# A nanobody against the acidic face of a nucleoid-associated protein

A methionine sits on a helix of FC27_GL000577, a nucleoid-associated protein from Lactobacillaceae, with an aspartate beside it and a second methionine one turn away. This mix of oily and acidic side chains was the target for a series of nanobody designs. All binding effects and structures described here came from computational prediction, not from experiments at the bench.

Target sequence: MSKGPNFGNMGGNMADLMRQAQKMQQQVQEAQNEIKNSEYEGKAAGDLVTVKINGERKVTDLKIAEKLIDPDDPDTLQDMVIMALNDANDKMMEDQKNKLGQYAGGLGGMNGMM

Starting nanobody: QVQLQESGGGLVQPGGSLRLSCAASGFSLKYNDMSWVRQAPGEGREWVSYIRVVRNTTYYADSVKGRFTIARDNVKNTLYLLMDSLKSDDTAVYYCARSLMFRRGRGLNFIFSVWGQGTQVTVSS

Modelled complex:
């Protein structure tokens, strides 16, 4: 006289979990596509240097104010370009965190299912 | 909206210390060079200190070198000026400013793009 656990209940719970996992995977894919299509703008010294990067980490635009173009002072221009690039990159990384951070725990358990 | 708001000024005796704060909003100190500038009564503005973010390099006017320290807290987005060994000549309104220091010829030159409202420091016996 032994009856195993209720497999009908276990089977229903498993189907619901798989459906939720597939929905989450779709939501992650959509968020990743939004990031790939996004542009991020970085600035230094107000707007004297501006840079745009996209979600694929490609620099797509760089503008430098004429007053920073001085062959006797290349270091200032170099520093401003570095700052603008780092600003753009950090904005991209924050956007990625905002769009994908809510899925991080679920993704760790679901990578094998893809 | 880009804003700077100074605080921490007050009345202090000669030889005393103060810490000024400058809260930035609308932009990040992590990627923007900053200055402290002061204006004594009846005088023009005098540059005091500057921080170049990329190399974390600090610069000081000769009148304050060794007594003042510029610092920043990127988490709080706040700039500081730590003032030690204060003298009566340090009495002024202190402003923080988003700035760019650059060389032209042998001198230091500045562009200031955003100014705070200022905080009064008074050093008197």
């Amino acid at each position: 006289m032994s009856k195993g656990p209720n497999f009908g209940n276990m089977g229903g719970n498993m189907a619901d979990l798989m459906r939720q996992a597939q929905k989450m995977q779709q939501q992650v894919q959509e968020a990743q596509n939004e990031i790939k299509n996004s542009e991020y703008e970085g600035k230094a010294a107000g707007d004297l240097v501006t840079v745009k990067i996209n979600g694929e980490r490609k620099v797509t635009d760089l503008k430098i104010a004429e007053k920073l173009i001085d062959p006797d002072d290349p270091d200032t221009l170099q520093d401003m370009v570095i700052m603008a690039l780092n600003d753009a990159n950090d904005k991209m990384m924050e956007d990625q965190k905002n769009k994908l951070g809510q899925y991080a725990g679920g993704l760790g358990g679901m990578n094998g299912m893809m | 909206q880009v804003q700077l708001q100074e605080s921490g000024g007050g009345l202090v005796q000669p030889g005393g210390s103060l810490r000024l704060s400058c809260a930035a909003s609308g932009f990040s100190l992590k990627y923007n060079d900053m200055s402290w500038v002061r204006q004594a009564p009846g005088e023009g503005r005098e540059w005091v200190s500057y921080i170049r973010v990329v190399r974390n390099t600090t610069y000081y006017a000769d009148s304050v070198k060794g007594r003042f320290t510029i610092a920043r807290d990127n988490v709080k987005n706040t700039l500081y000026l730590l003032m030690d060994s204060l003298k009566s000549d340090d009495t002024a309104v202190y402003y923080c400013a988003r700035s760019l220091m650059f060389r032209r010829g042998r001198g230091l030159n500045f562009i200031f793009s955003v100014w705070g409202q200022g905080t009064q420091v008074t050093v008197s016996s």

Residues are numbered sequentially along each chain, not by an antibody scheme. The nanobody's binding loops, CDR1 to CDR3, gathered around the target's two methionines, Met80 and Met83. Each design made one replacement in the working design, the best one up to that point.

## CDR1 and CDR2 along the methionine helix

Changing Tyr31 to Asn in CDR1 was predicted to be neutral, and the starting design stayed in place. The tyrosine had lain against target Asn86, Asp87 and Asp90, hydrogen bonding to the last. Asparagine instead bonded to target Asp87 and the backbone of Lys43 and Ala45, apparently an even trade.

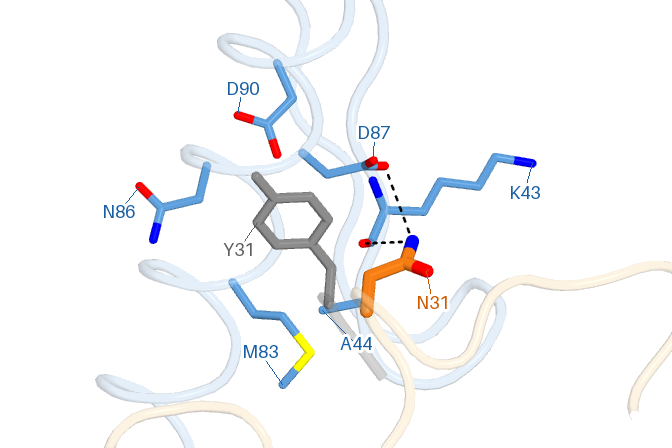
Tyr31 to Asn near target Lys43, Asp87 and Asp90, with the old side chain gray, the new one orange and target residues blue. Throughout, dashed lines are the polar contacts of just the one model drawn; the text goes by what most predictions agree on, which may be fewer bonds.

Asp33 to Asn, also in CDR1, scored far below the working design. The aspartate had rested against target Met83, and with the amide the nanobody could not be placed reliably. That contact does not explain so large an effect.

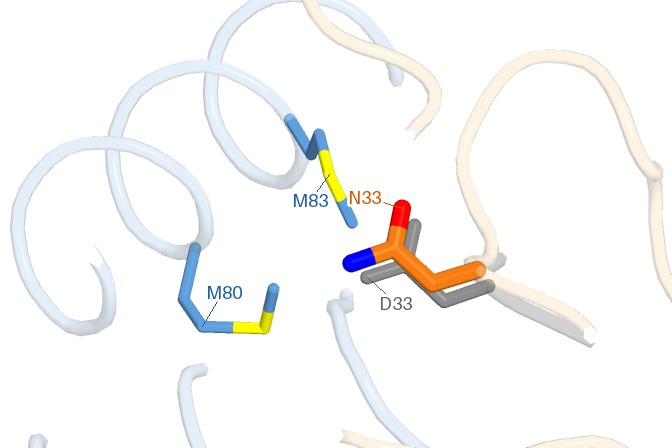
Asp33 to Asn beside target Met80 and Met83.

In CDR2, Arg52 to Leu left predicted binding about the same and was not kept. Arginine had touched target Met80 and formed a salt bridge with Asp79, which leucine only grazed. New contacts elsewhere, including a salt bridge from binder Arg104 to target Asp70, may have compensated.

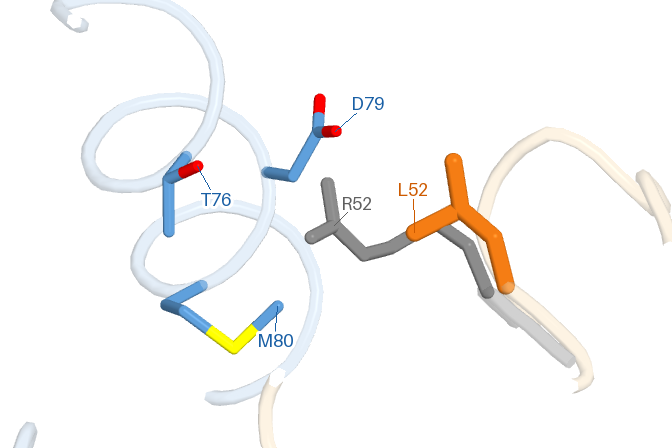
Arg52 to Leu near target Thr76, Asp79 and Met80.

Arg52 to Asp made a far poorer predicted binder, with no dependable bound arrangement. Since leucine was tolerated, losing the salt bridge seems an insufficient cause. More likely, the new negative charge was repelled by target Asp79.

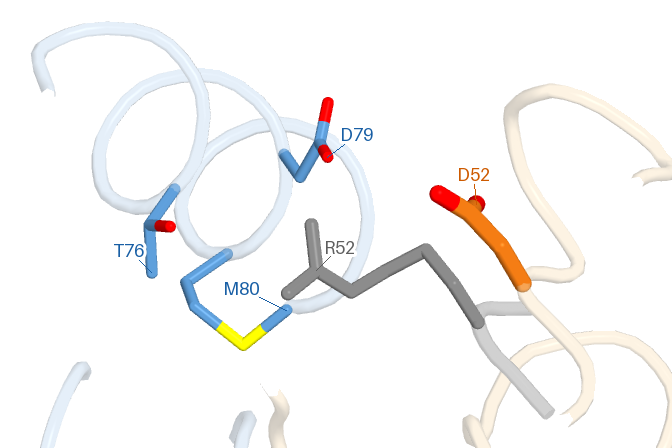
Arg52 to Asp near target Thr76, Asp79 and Met80.

## Where CDR3 and CDR1 meet the target

Replacing Arg103 with Tyr in CDR3 scored level with the working design, which was retained. Both residues hydrogen bonded to target Asp73 through their own backbone, an interaction that needs no particular side chain.

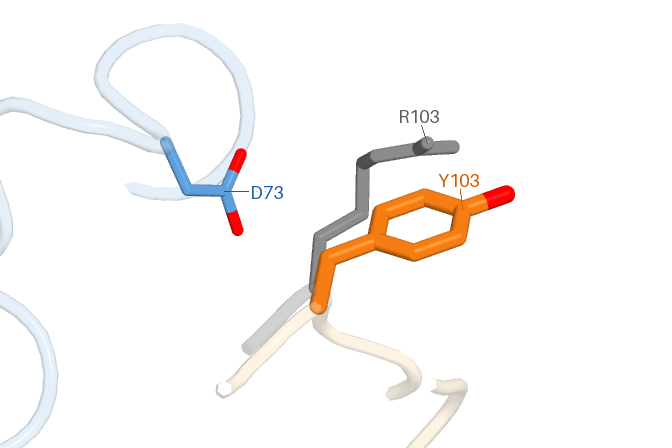
Arg103 to Tyr beside target Asp73.

Back in CDR1, Asp33 to Ile was predicted to be deleterious. A hydrophobic residue might seem a natural partner for target Met83, which the aspartate had touched, but the model found no convincing placement for this nanobody, leaving the cause unclear.

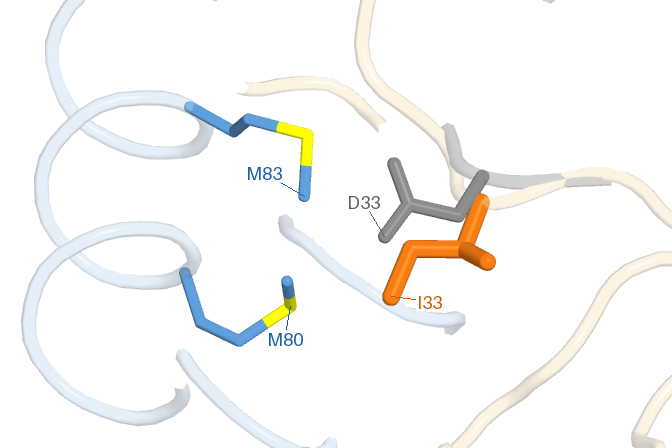
Asp33 to Ile, laid onto the earlier design's pose, with target Met80 and Met83.

With Leu100 to Val in CDR3, the nanobody was predicted to bind more tightly, and this became the working design. Leucine had touched target Ala45 and Met80, whereas valine kept only Met80. Binder Asn32 gained a hydrogen bond to the target's Ala45 backbone, and binder Met101 and Phe102 engaged target Thr76, although binder Asp33 and Arg52 lost some packing. The shorter side chain may have let the neighboring loops settle closer.

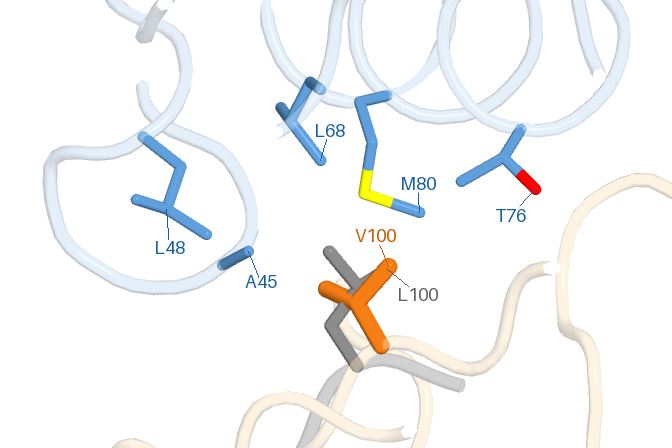
Leu100 to Val among target Ala45, Leu68, Thr76 and Met80.

Asn32 to Leu in CDR1 scored far below this new working design and gave no reliable complex. A leucine side chain cannot hydrogen bond, so it probably forfeited the asparagine's link to the backbone of target Ala45.

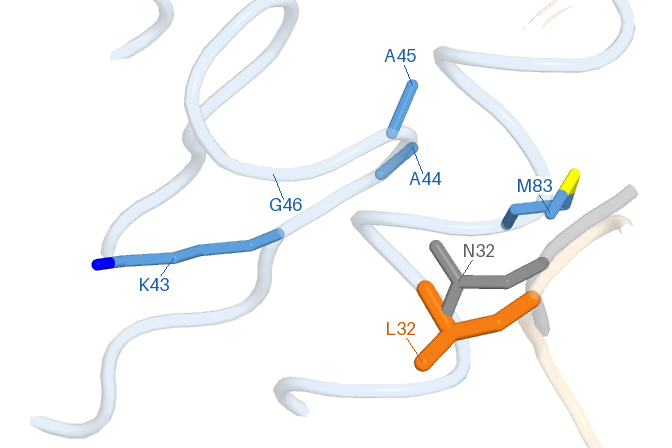
Asn32 to Leu beside target Ala44, Ala45 and Gly46.

Next door, Tyr31 to Lys was predicted to bind more weakly. Lysine formed a salt bridge with target Asp90, but binder Lys30 lost its own bridge to that residue, and the ring's packing from target Met83 to Asp90 disappeared. The new charge seems merely to have displaced an existing one.

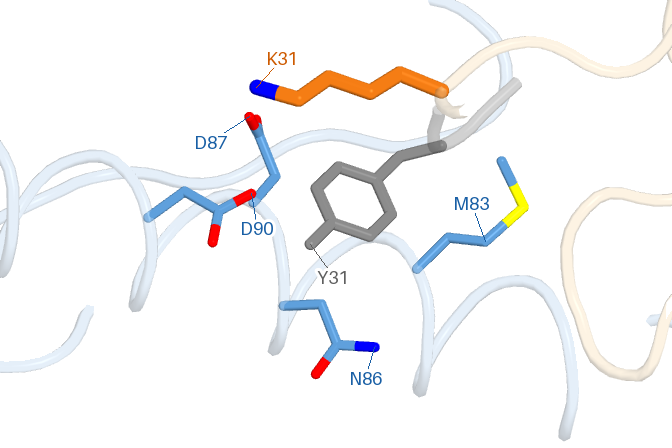
Tyr31 to Lys near target Met83, Asn86, Asp87 and Asp90.

Arg103 to Gly made little predicted difference and was not carried forward. The backbone hydrogen bond to target Asp73 survived without any side chain, supporting the idea that this CDR3 position worked through its main chain.

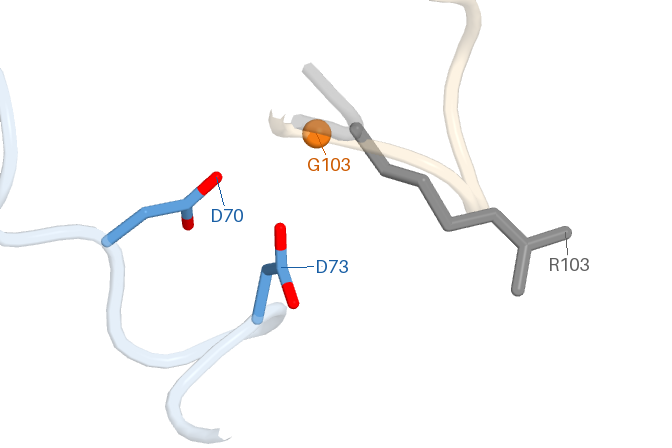
Arg103 to Gly near target Asp70 and Asp73.

## Around the target's Met80

Val100 to Met produced a poorer predicted binder. Methionine reached beyond target Met80 to Ala45 and Leu68, but the hydrogen bonds from binder Asn32 and Met101 were lost, as was the bridge from binder Arg104 to target Asp70. Extra packing apparently came at the expense of the surrounding polar contacts.

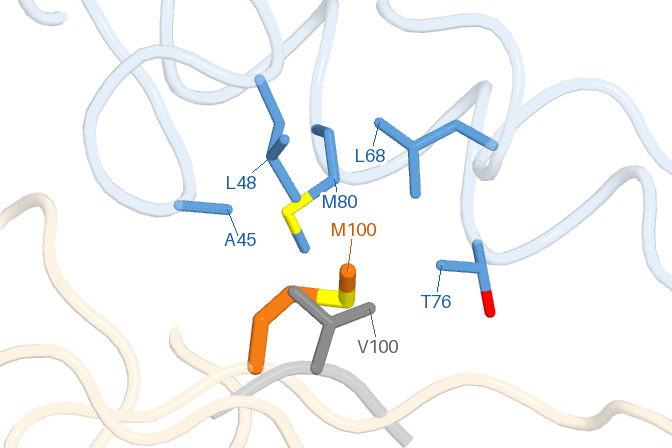
Val100 to Met among target Ala45, Leu68 and Met80.

The design carrying Asp33 to Met scored below the working design. Where aspartate now only brushed target Met80 and Met83, methionine pressed against both and against Asp79. Binder Phe102 meanwhile lost contact with target Thr76, so the added bulk may have disturbed CDR3.

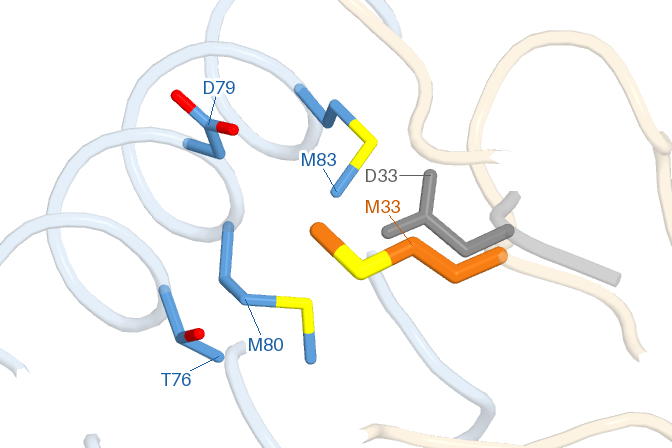
Asp33 to Met beside target Asp79, Met80 and Met83.

Val100 to Tyr was predicted to be strongly deleterious. The ring added contacts with target Ala45 and Met83, while binder Asn32, Met101 and Phe102 lost the interactions that had arrived with valine. Taken with leucine and methionine, this suggests that larger residues here held the loops away from their partners.

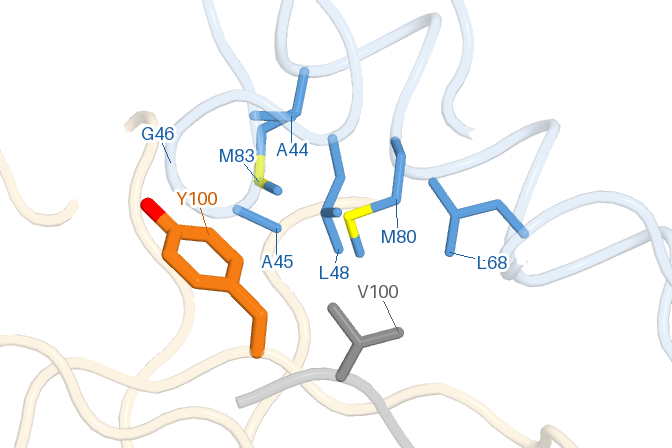
Val100 to Tyr among target Ala45, Met80 and Met83.

## CDR3 beside the target's Lys67 and Asp70

Farther along CDR3, Asn109 to Arg scored above the working design and took its place. Asparagine had made no consistent contact, but the longer, positive arginine formed a salt bridge with Asp70 in an acidic target loop. Packing also grew between binder Arg52 and target Asp79 and Met80, and between binder Val100 and target Leu68. The bridge may have steadied the wider interface.

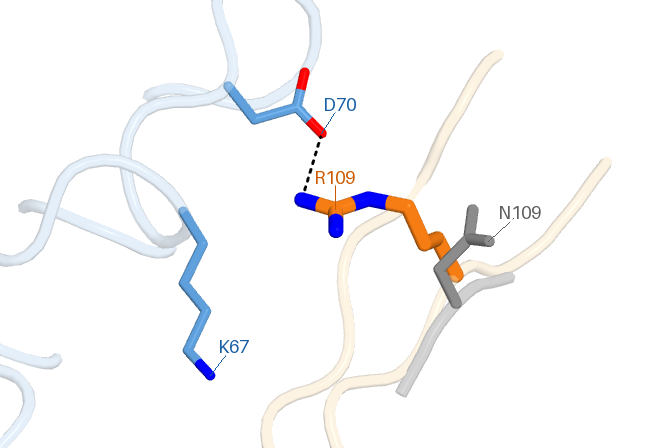
Asn109 to Arg near target Lys67 and Asp70.

Changing Ile111 to Thr weakened predicted binding. Isoleucine had leaned on target Lys67, which the smaller, polar threonine hardly reached. Lysine has a long hydrocarbon stem, and this probably suited a hydrophobic neighbor better.

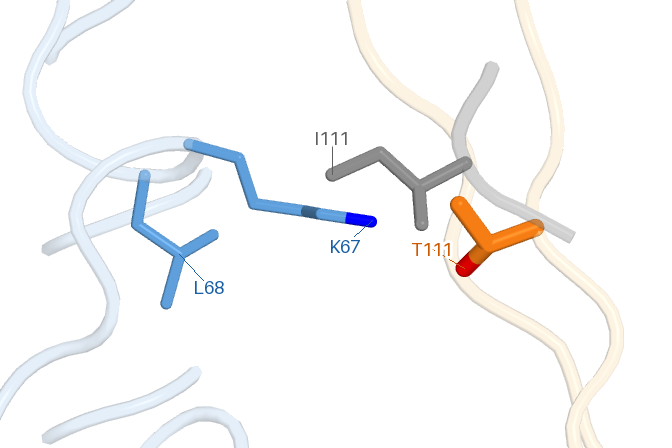
Ile111 to Thr beside target Lys67 and Leu68.

## The strand and helix facing CDR1 and CDR2

Asp33 to Asn, now made alongside Val100 and Arg109, was predicted to be neutral and was not adopted. Both residues only skimmed target Met80 and Met83. The same replacement had been very costly in the starting design, so perhaps the added CDR3 contacts made the interface more tolerant.

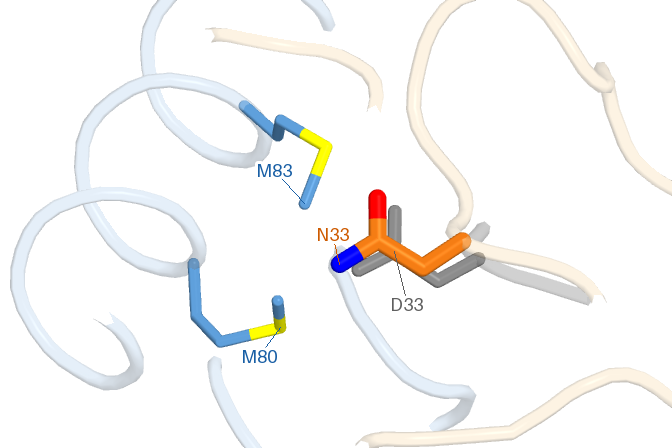
Asp33 to Asn with target Met80 and Met83.

Tyr31 to Asn, also repeated in this setting, gave a better predicted binder and became the working design. As before, it exchanged the ring's contacts along the helix for hydrogen bonds to target Asp87 and the backbone of Lys43 and Ala45. These bonds may have counted for more once neighboring binder Asn32 held the same stretch of backbone.

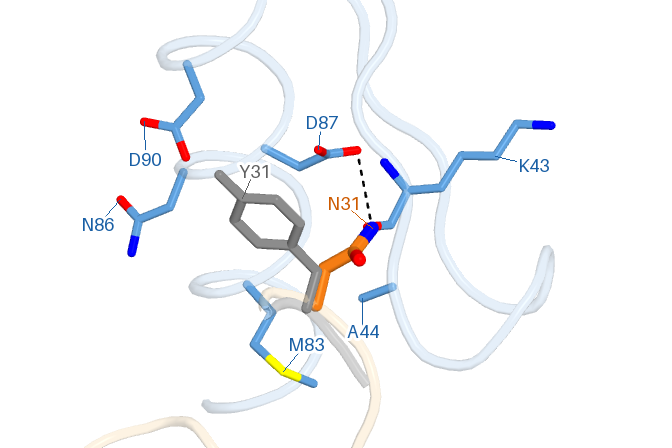
Tyr31 to Asn with target Lys43, Ala44, Asp87 and Asp90.

From there, Asn31 to His was predicted to bind more weakly. Histidine behaved much like tyrosine, touching target Asn86 and Asp87 and bonding to Asp90. The bonds to the target backbone were lost, suggesting that the small amide fitted there better than a ring.

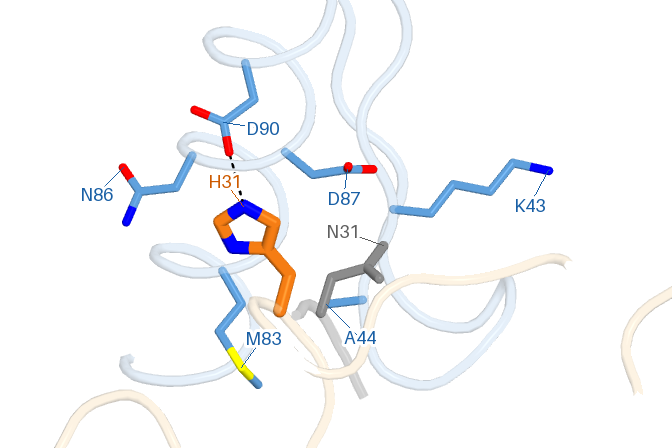
Asn31 to His near target Lys43, Asn86, Asp87 and Asp90.

In CDR2, Val54 to Ile scored about the same as the working design, so valine stayed. Isoleucine kept the contacts with target Asp79 and Ile82 and added Met83, with no clear predicted benefit.

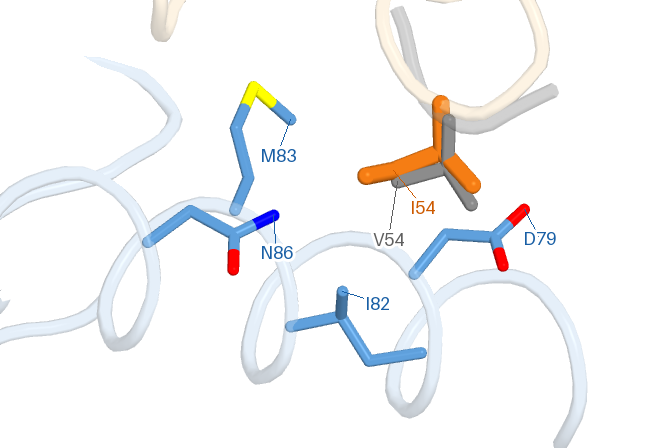
Val54 to Ile beside target Asp79, Ile82 and Met83.

## The whole interface

The best design combined Leu100 to Val, Asn109 to Arg and Tyr31 to Asn. It scored far above the start, and its interface was predicted with confidence.

Final nanobody: QVQLQESGGGLVQPGGSLRLSCAASGFSLKNNDMSWVRQAPGEGREWVSYIRVVRNTTYYADSVKGRFTIARDNVKNTLYLLMDSLKSDDTAVYYCARSVMFRRGRGLRFIFSVWGQGTQVTVSS

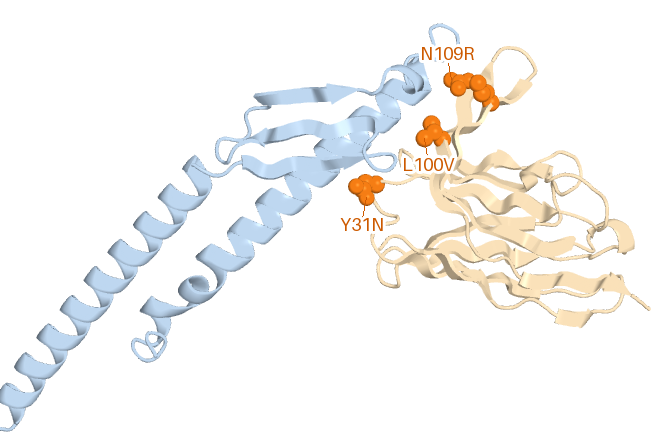
The final complex, with the target pale blue, the binder pale orange and side chains that differ from the start as orange spheres.

The predictions favored a compact hydrophobic center, with binder Val100 against target Leu68 and Met80, and binder Val53 and Val54 against target Met83 and Ile82. Binder Ile111 supplied further packing on target Lys67. In CDR1, they favored asparagines at positions 31 and 32, hydrogen bonded to the target backbone between Lys43 and Gly46.

Around that center, positive binder residues met the target's aspartates: Lys30 paired with Asp90, Arg52 and Arg55 with Asp79, and Arg104 and Arg109 with Asp70. Not every charge was needed, since binder position 52 tolerated leucine and position 103 tolerated tyrosine or glycine.

On the binder, the predictions argued against bulk at 100, an acid at 52, leucine at 32, threonine at 111, lysine or histidine at 31, and large hydrophobic residues at 33. Overall, they preferred side chains that left room for the surrounding hydrogen bonds to those that simply touched more of the target.